Mutational analysis of a nanobody designed against 6-carboxy-5,6,7,8-tetrahydropterin synthase

The target, a gammaproteobacterial 6-carboxy-5,6,7,8-tetrahydropterin synthase: MPRLSSIEIRKQYLHFSAAHFTIFSATERERLHGHNWRLGVEITGEIDANGLCFDYAIYKKILKDLCHQYDEYTLIADHSPYLQISEDEEFYFVTHNHRTQPLLKTDTLLLPVKNITIEELANYFLKLLTDDRERLEELKIYRFEVRVSSGPDQWGIARWDRLAEANDV

The starting nanobody: QVQLAESGGGLVQPGGSLRLSCSASGGIFGMYSFGWYRQAPGKQRELVASIGPVPRGITNYADSVKGRFTISRDNVEKRVYLEMNNLKPEDTAVYYCNAAYDDDSYWGQGTQVTVSS

Computed backbone of the complex, before any changes:
């Protein structure tokens, strides 16, 4: 059995400011509002005879760049069954419960998720960060956990585990 | 690190269509910008179209191909496409796929597109 250890990356600069609303049903949603969203990861990998893992500094840069891509945007759940989204040259027109709000395209990101929640964002970022299974194997990474927060006291969590995935036949 | 492989080139008559495909491996696909470049004999390599990283995926086109070519990316299959319509003899070139992130830039080996009657 390889010797495994976990490294948590949770830096103060791993955040982005974004507006959203949670959708509860066809007739109920939050009003549009913003959070300072935070991103953290826990990466578990094999340690060598000298007690060293992969160079996790690579992921600090990747995570920082990732957060920047979402900073100062309105996030809209493009895969929600309760939204109708149309557009023209300048705007997205987002309709919920027969009420429509125009949002500038340059200020808005349509994400392929059903809701803009800490759970859905954690899964979204996990899929993006773990899409190259060969790289994870090369770096001897065994688990990759993504954590997303919209406030100090709650975190959405998504996890990839090499051994659990290999056993899901 | 990132390995790129182009396909879909060939010989086509003027007015015809081709679809180029570029497969990518060895990196976090969503973080990369991708581009199609072309180089005709005796000319410099030029940008044809580019597509930015997720989530924005911002596209840009050379003036000579606007309205005729469309770049897209499939983030699940890790492929980048160039749909080329209404092809003209001046589109004849070797087409290269490029991937870029930060200071890293990677190139495929190229695929020949020839537009001739």
């Amino acid at each position: 059995m390889p010797r495994l250890s976990s490294i948590e990356i949770r830096k103060q600069y791993l955040h982005f400011s974004a507006a959203h609303f949670t959708i509860f049903s066809a007739t109920e949603r939050e009003r549009l509002h913003g959070h300072n969203w935070r991103l953290g990861v826990e990466i578990t990998g094999e340690i060598d005879a000298n007690g060293l893992c992969f160079d996790y500094a690579i992921y600090k840069k990747i995570l920082k760049d990732l957060c920047h891509q979402y900073d100062e945007y309105t996030l809209i759940a493009d895969h929600s069954p309760y939204l109708q989204i149309s557009e023209d040259e300048e705007f997205y027109f987002v309709t919920h419960n027969h009420r429509t709000q125009p949002l500038l395209k340059t200020d808005t990101l349509l994400l392929p998720v059903k809701n803009i929640t800490i759970e859905e964002l954690a899964n979204y970022f996990l899929k993006l960060l773990t899409d190259d299974r060969e790289r994870l194997e090369e770096l001897k990474i065994y688990r990759f956990e993504v954590r997303v927060s919209s406030g100090p006291d709650q975190w959405g969590i998504a996890r990839w585990d090499r051994l659990a995935e290999a056993n899901d036949v | 690190q990132v390995q790129l492989a182009e396909s879909g080139g060939g010989l086509v008559q003027p007015g015809g269509s081709l679809r180029l495909s570029c497969s990518a491996s060895g990196g976090i696909f969503g973080m990369y910008s991708f581009g199609w470049y072309r180089q005709a004999p005796g000319k410099q390599r030029e940008l044809v179209a580019s597509i930015g990283p997720v989530p924005r995926g911002i596209t840009n086109y050379a003036d000579s191909v606007k309205g005729r070519f469309t770049i897209s990316r499939d983030n699940v299959e890790k492929r980048v496409y160039l749909e080329m319509n209404n092809l003209k003899p001046e589109d004849t070139a070797v087409y290269y796929c490029n991937a870029a992130y930060d200071d890293d830039s990677y190139w495929g080996q190229g695929t020949q597109v020839t537009v001739s009657s």

The site was largely helical. It combined the target's hydrophobic I62, L66, L128 and L129 with polar K61, D65, H68, Q69, Y70 and D131, along with Y73 and L109 on strands and D132 in a loop. Residues are numbered sequentially along each chain, without an antibody numbering scheme. All structures and binding changes described here were computed, not measured. Each variant was built on the template, meaning the best design up to that point.

1. G27N/F29Q altered two CDR1 residues whose backbones hydrogen-bonded to the target, G27 to D132 and F29 to D131. Predicted affinity turned out far lower. No reliable complex emerged, and the starting design remained the template. Since both bonds came from the main chain, a disturbed loop shape was a plausible cause.

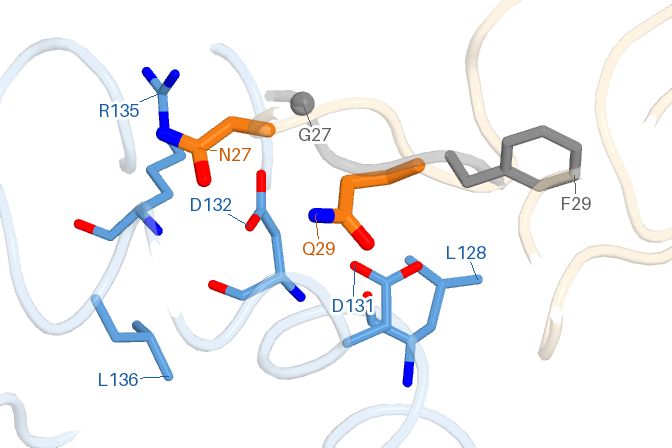
G27N/F29Q overlaid on the template's pose near target D131 and D132, with old side chains gray, new ones orange and target residues blue. Only one of the repeated predictions is pictured each time, with dashes for its possible hydrogen bonds; some don't hold up in repeat predictions, and the text doesn't count them.

2. G27F/V54R replaced the same glycine and a CDR2 valine that grazed target Q69, Y124 and L128. The pair greatly weakened predicted binding and left the binding mode uncertain. Position 27 may have needed glycine's small size or flexibility, although a charged arginine near target L128 could also have been responsible.

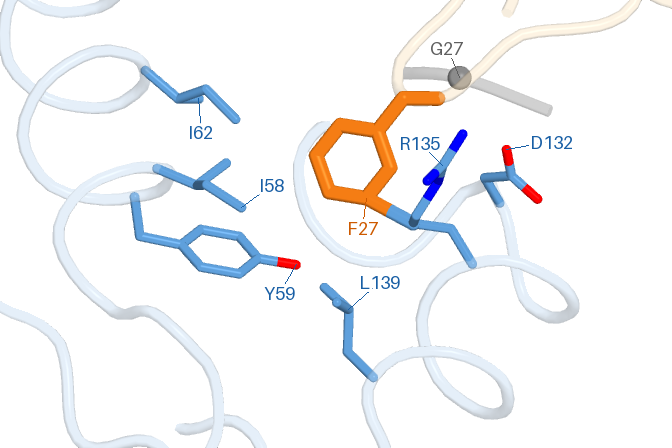
G27F with target I62, D132 and R135.

3. M31L/P55S changed two contact residues: M31 lay against target D65, L66 and L128, and P55 against target Y70 and L109. These mutations were expected to lower affinity sharply. The nanobody could not be placed reliably. Serine lacks both the rigidity and the nonpolar surface of proline, but its effect could not be separated from that of the branched leucine.

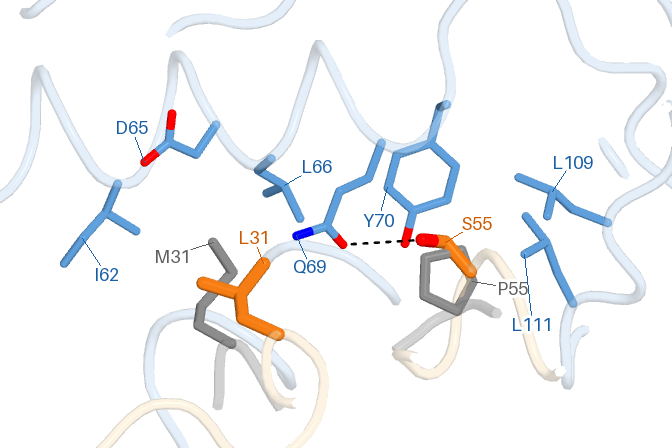
M31L/P55S among target D65, L66, Y70 and L109.

4. G26K/P55I removed a glycine whose backbone bonded to target D132, and the proline beside target Y70 and L109. In the model, this variant bound far worse than the template, with no settled orientation. Isoleucine is nonpolar, so hydrophobicity alone may not have sufficed at position 55, unless the lysine was at fault.

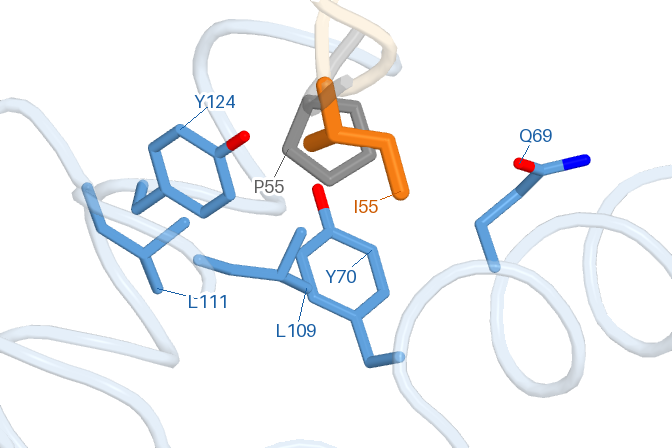
P55I overlaid on the template's pose near target Q69, Y70 and L109.

5. G26Y/Y101P paired another replacement of G26, next to target D132, with removal of the CDR3 tyrosine that hydrogen-bonded to target D65. The computed effect on binding was strongly detrimental. No dependable structure of the complex was obtained. Proline cannot donate a hydrogen bond, and either mutation could have distorted its loop.

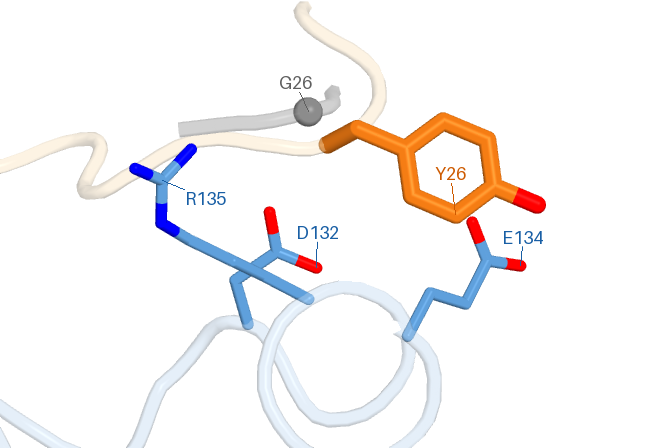
G26Y overlaid on the template's pose near target D132, E134 and R135.

6. I28R/F29E put charges in place of I28, which rested on target I62 and L128, and F29, whose backbone bonded to target D131. Predicted affinity fell steeply, and the docking was unresolved. Arginine probably suited the hydrophobic patch poorly, while glutamate may have been repelled by the target's aspartates.

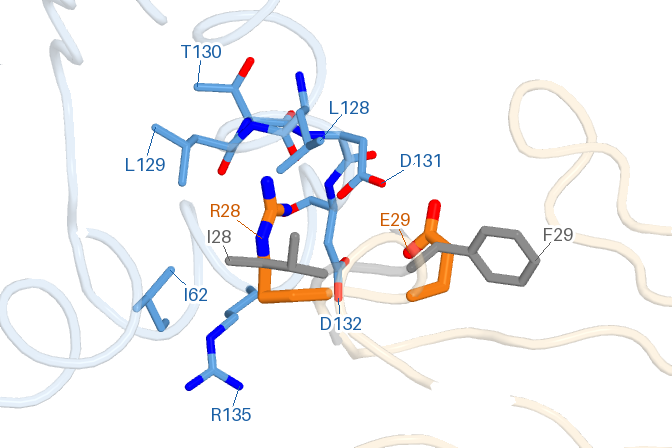
I28R/F29E beside target I62, L128, D131 and D132.

7. P53Q/V54I enlarged two CDR2 residues. Both had brushed target Q69, and V54 also target Y124 and L128. Predicted affinity was probably lower, and the template was kept. Q53 hydrogen-bonded to target Q69, I54 met target L128, and I28 gained contact with target L129. These added contacts did not explain the apparent decline.

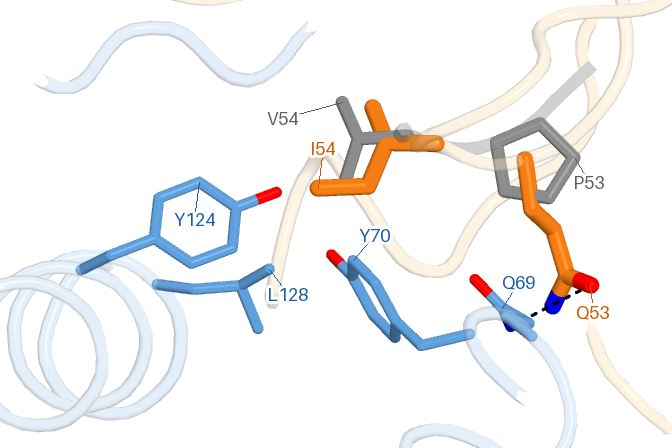
P53Q/V54I with target Q69, Y124 and L128.

8. M31F/A100E replaced the methionine lying on target D65, L66 and L128, and a CDR3 alanine with no persistent target contact. The pair strengthened predicted binding, and this variant became the template. F31 settled against target I62 and L66, while E100 still made no lasting contact. A rigid aromatic ring plausibly fitted this nonpolar surface better than methionine, although an indirect contribution from E100 could not be excluded.

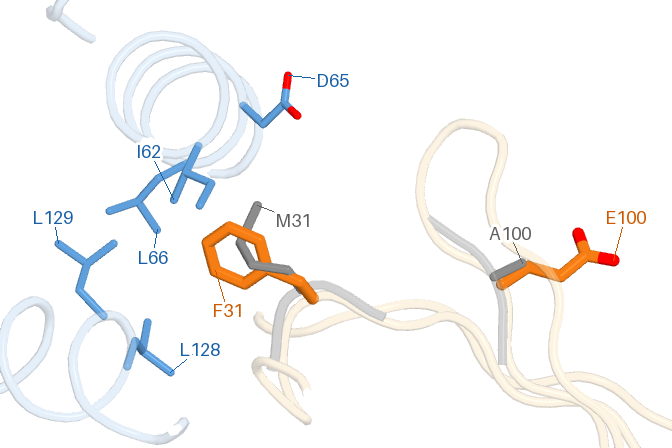
M31F/A100E with target I62, D65, L66 and L128.

9. G26E/R56F changed G26, now only lightly touching target D132, and the CDR2 arginine that both leaned on and hydrogen-bonded to target Y73. These mutations were expected to reduce affinity greatly, and they yielded no trustworthy complex. Phenylalanine could not reproduce the arginine's hydrogen bond, and glutamate would have brought a like charge near target D132. More generally, position 26 may have needed glycine, since positive, aromatic and negative replacements had all accompanied large predicted losses.

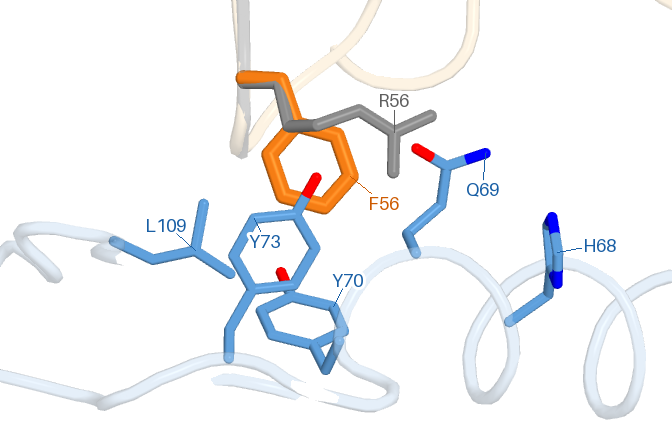
R56F overlaid on the template's pose near target H68, Q69 and Y73.

10. F29G/Y101D shortened two aromatic residues that hydrogen-bonded to the target, F29 through its backbone to D131, and Y101 to D65. Next to the template, the variant was predicted to bind far worse, and its placement was uncertain. An aspartate facing target D65 was likely unfavorable, and the F29 ring may have helped to hold CDR1 in shape.

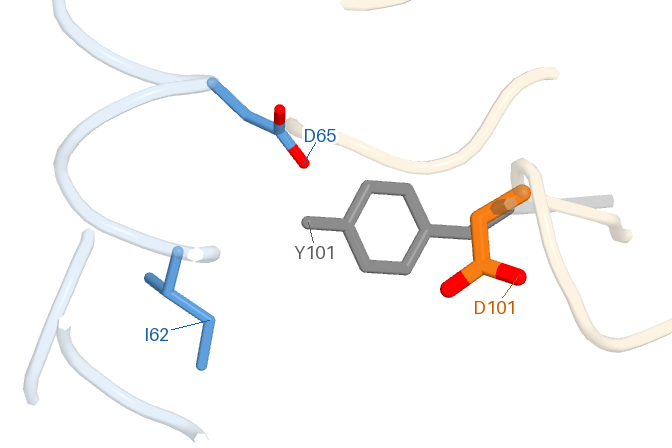
Y101D overlaid on the template's pose near target I62 and D65.

11. I28L/D102G exchanged the isoleucine on target I62 and L128 for its isomer, and removed a CDR3 salt bridge to target K61. The predicted effect was strongly favorable, making this variant the new template. L28 contacted target I62, L129, D131 and D132, while G102 only skimmed target K61. F31 also reached target L129, and R56 gained hydrogen bonds to the backbone of target H68 and Q69. Bonds from F29 and framework residue K78 to target D131 were lost. Leucine's different branching, glycine's flexibility or both may have let the nanobody seat more closely.

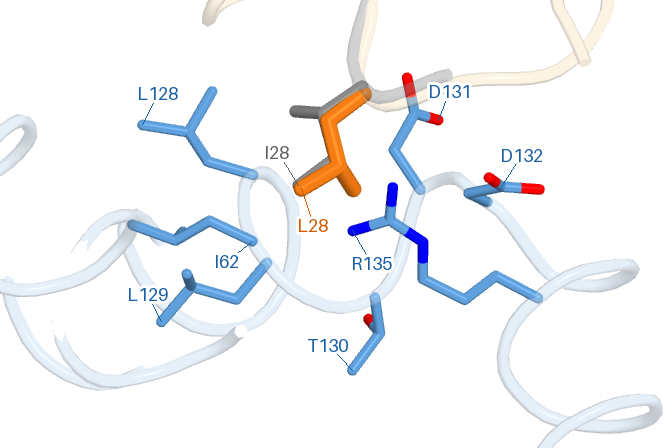
I28L among target I62, L129, D131 and D132.

12. P53Y/G102Q enlarged two residues that lay at the edge of contact, P53 with target Q69 and G102 with target K61. Modelled affinity dropped sharply. Y53 pressed against target Q69, and Q102 touched target K61 and hydrogen-bonded to target D65. K78 regained its bond to target D131, but L28 lost contact with target D131 and D132, and R56 lost its bond to target H68. The added bulk may have pushed the nanobody out of its better seating.

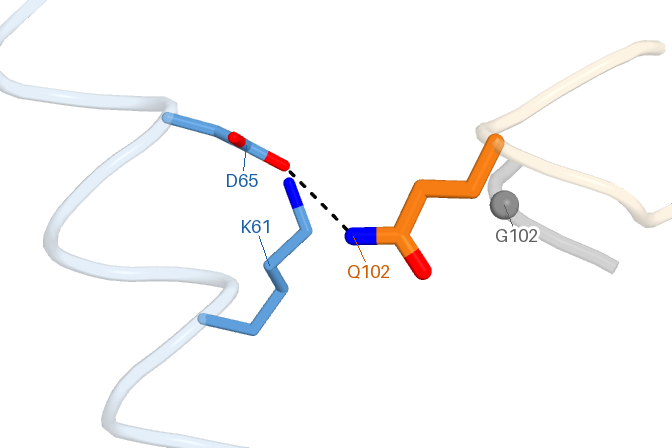
G102Q with target K61 and D65.

13. L28I/P55A restored isoleucine where leucine touched target I62, L129, D131 and D132, and trimmed the proline lying on target Q69, Y70 and L109. Computed affinity turned out far lower, with no well-defined complex. Earlier designs had docked with I28, so loss of the proline ring was the likelier cause.

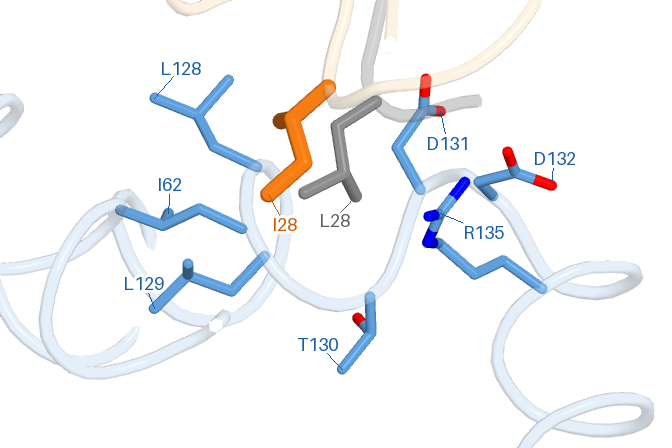
L28I beside target I62, L128, L129 and D131.

14. L28I/F31M returned two CDR1 positions to their starting residues. L28 and F31 had shared target I62 and L129, with F31 also covering target L66 and L128. The reversion weakened predicted binding and was not kept. I28 and M31 resumed their original contacts, neither reaching target L129. K78 again bonded to the backbone of target D131, while R56 lost its bonds to target H68 and Q69. Because G102 and E100 were still present, the comparison showed a predicted benefit from L28 and F31 as a pair, probably through a better hydrophobic fit.

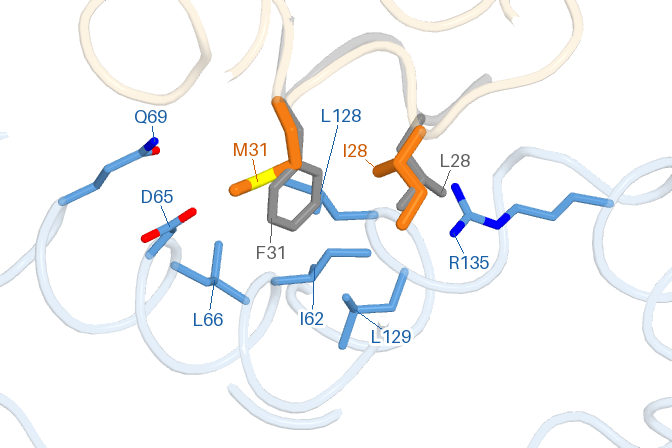
L28I/F31M among target I62, L66, L128 and L129.

15. P55Y/G102Q introduced larger side chains at the proline on target Q69, Y70 and L109 and the glycine near target K61. Affinity was expected to fall greatly, and no credible binding mode was found. Q102 had allowed docking in variant 12, which pointed toward Y55. Small and large replacements had all fared poorly at position 55, suggesting a need for proline's shape, though none was tested alone.

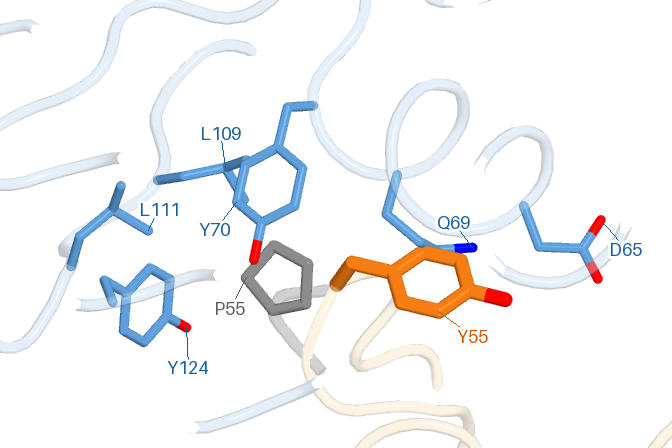
P55Y overlaid on the template's pose near target Q69, Y70 and L109.

The best design overall was variant 11, carrying I28L/M31F/A100E/D102G. It was predicted to bind far better than the starting nanobody, and its interface was modelled with confidence.

Its sequence: QVQLAESGGGLVQPGGSLRLSCSASGGLFGFYSFGWYRQAPGKQRELVASIGPVPRGITNYADSVKGRFTISRDNVEKRVYLEMNNLKPEDTAVYYCNAEYGDDSYWGQGTQVTVSS

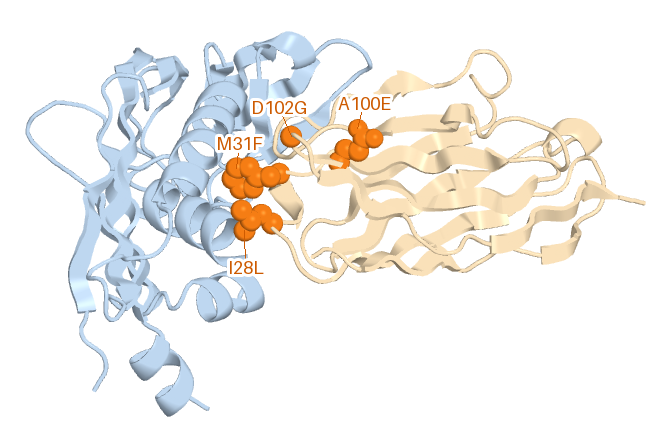
The final complex, with the target pale blue, the nanobody pale orange and side chains that differ from the start shown as orange spheres.

For this target, the predictions favored well-fitted hydrophobic side chains in CDR1, namely leucine at 28 and phenylalanine at 31, covering target I62, L66, L128 and L129. In CDR2 they favored proline at 55 against target Q69, Y70 and L109, and arginine at 56 to hydrogen-bond with target Y73 and the backbone of H68 and Q69. Y101 supplied a hydrogen bond to target D65, K78 a salt bridge to target D131, and G27 a backbone bond to target D132. Glycine suited position 102, where the original salt bridge appeared dispensable.

On the evidence of paired mutations, the predictions disfavored replacing G26, G27, F29 or P55, placing a charge in the hydrophobic patch, setting acidic residues beside the target's aspartates, and adding bulk at 53, 54 or 102, even where it created new contacts.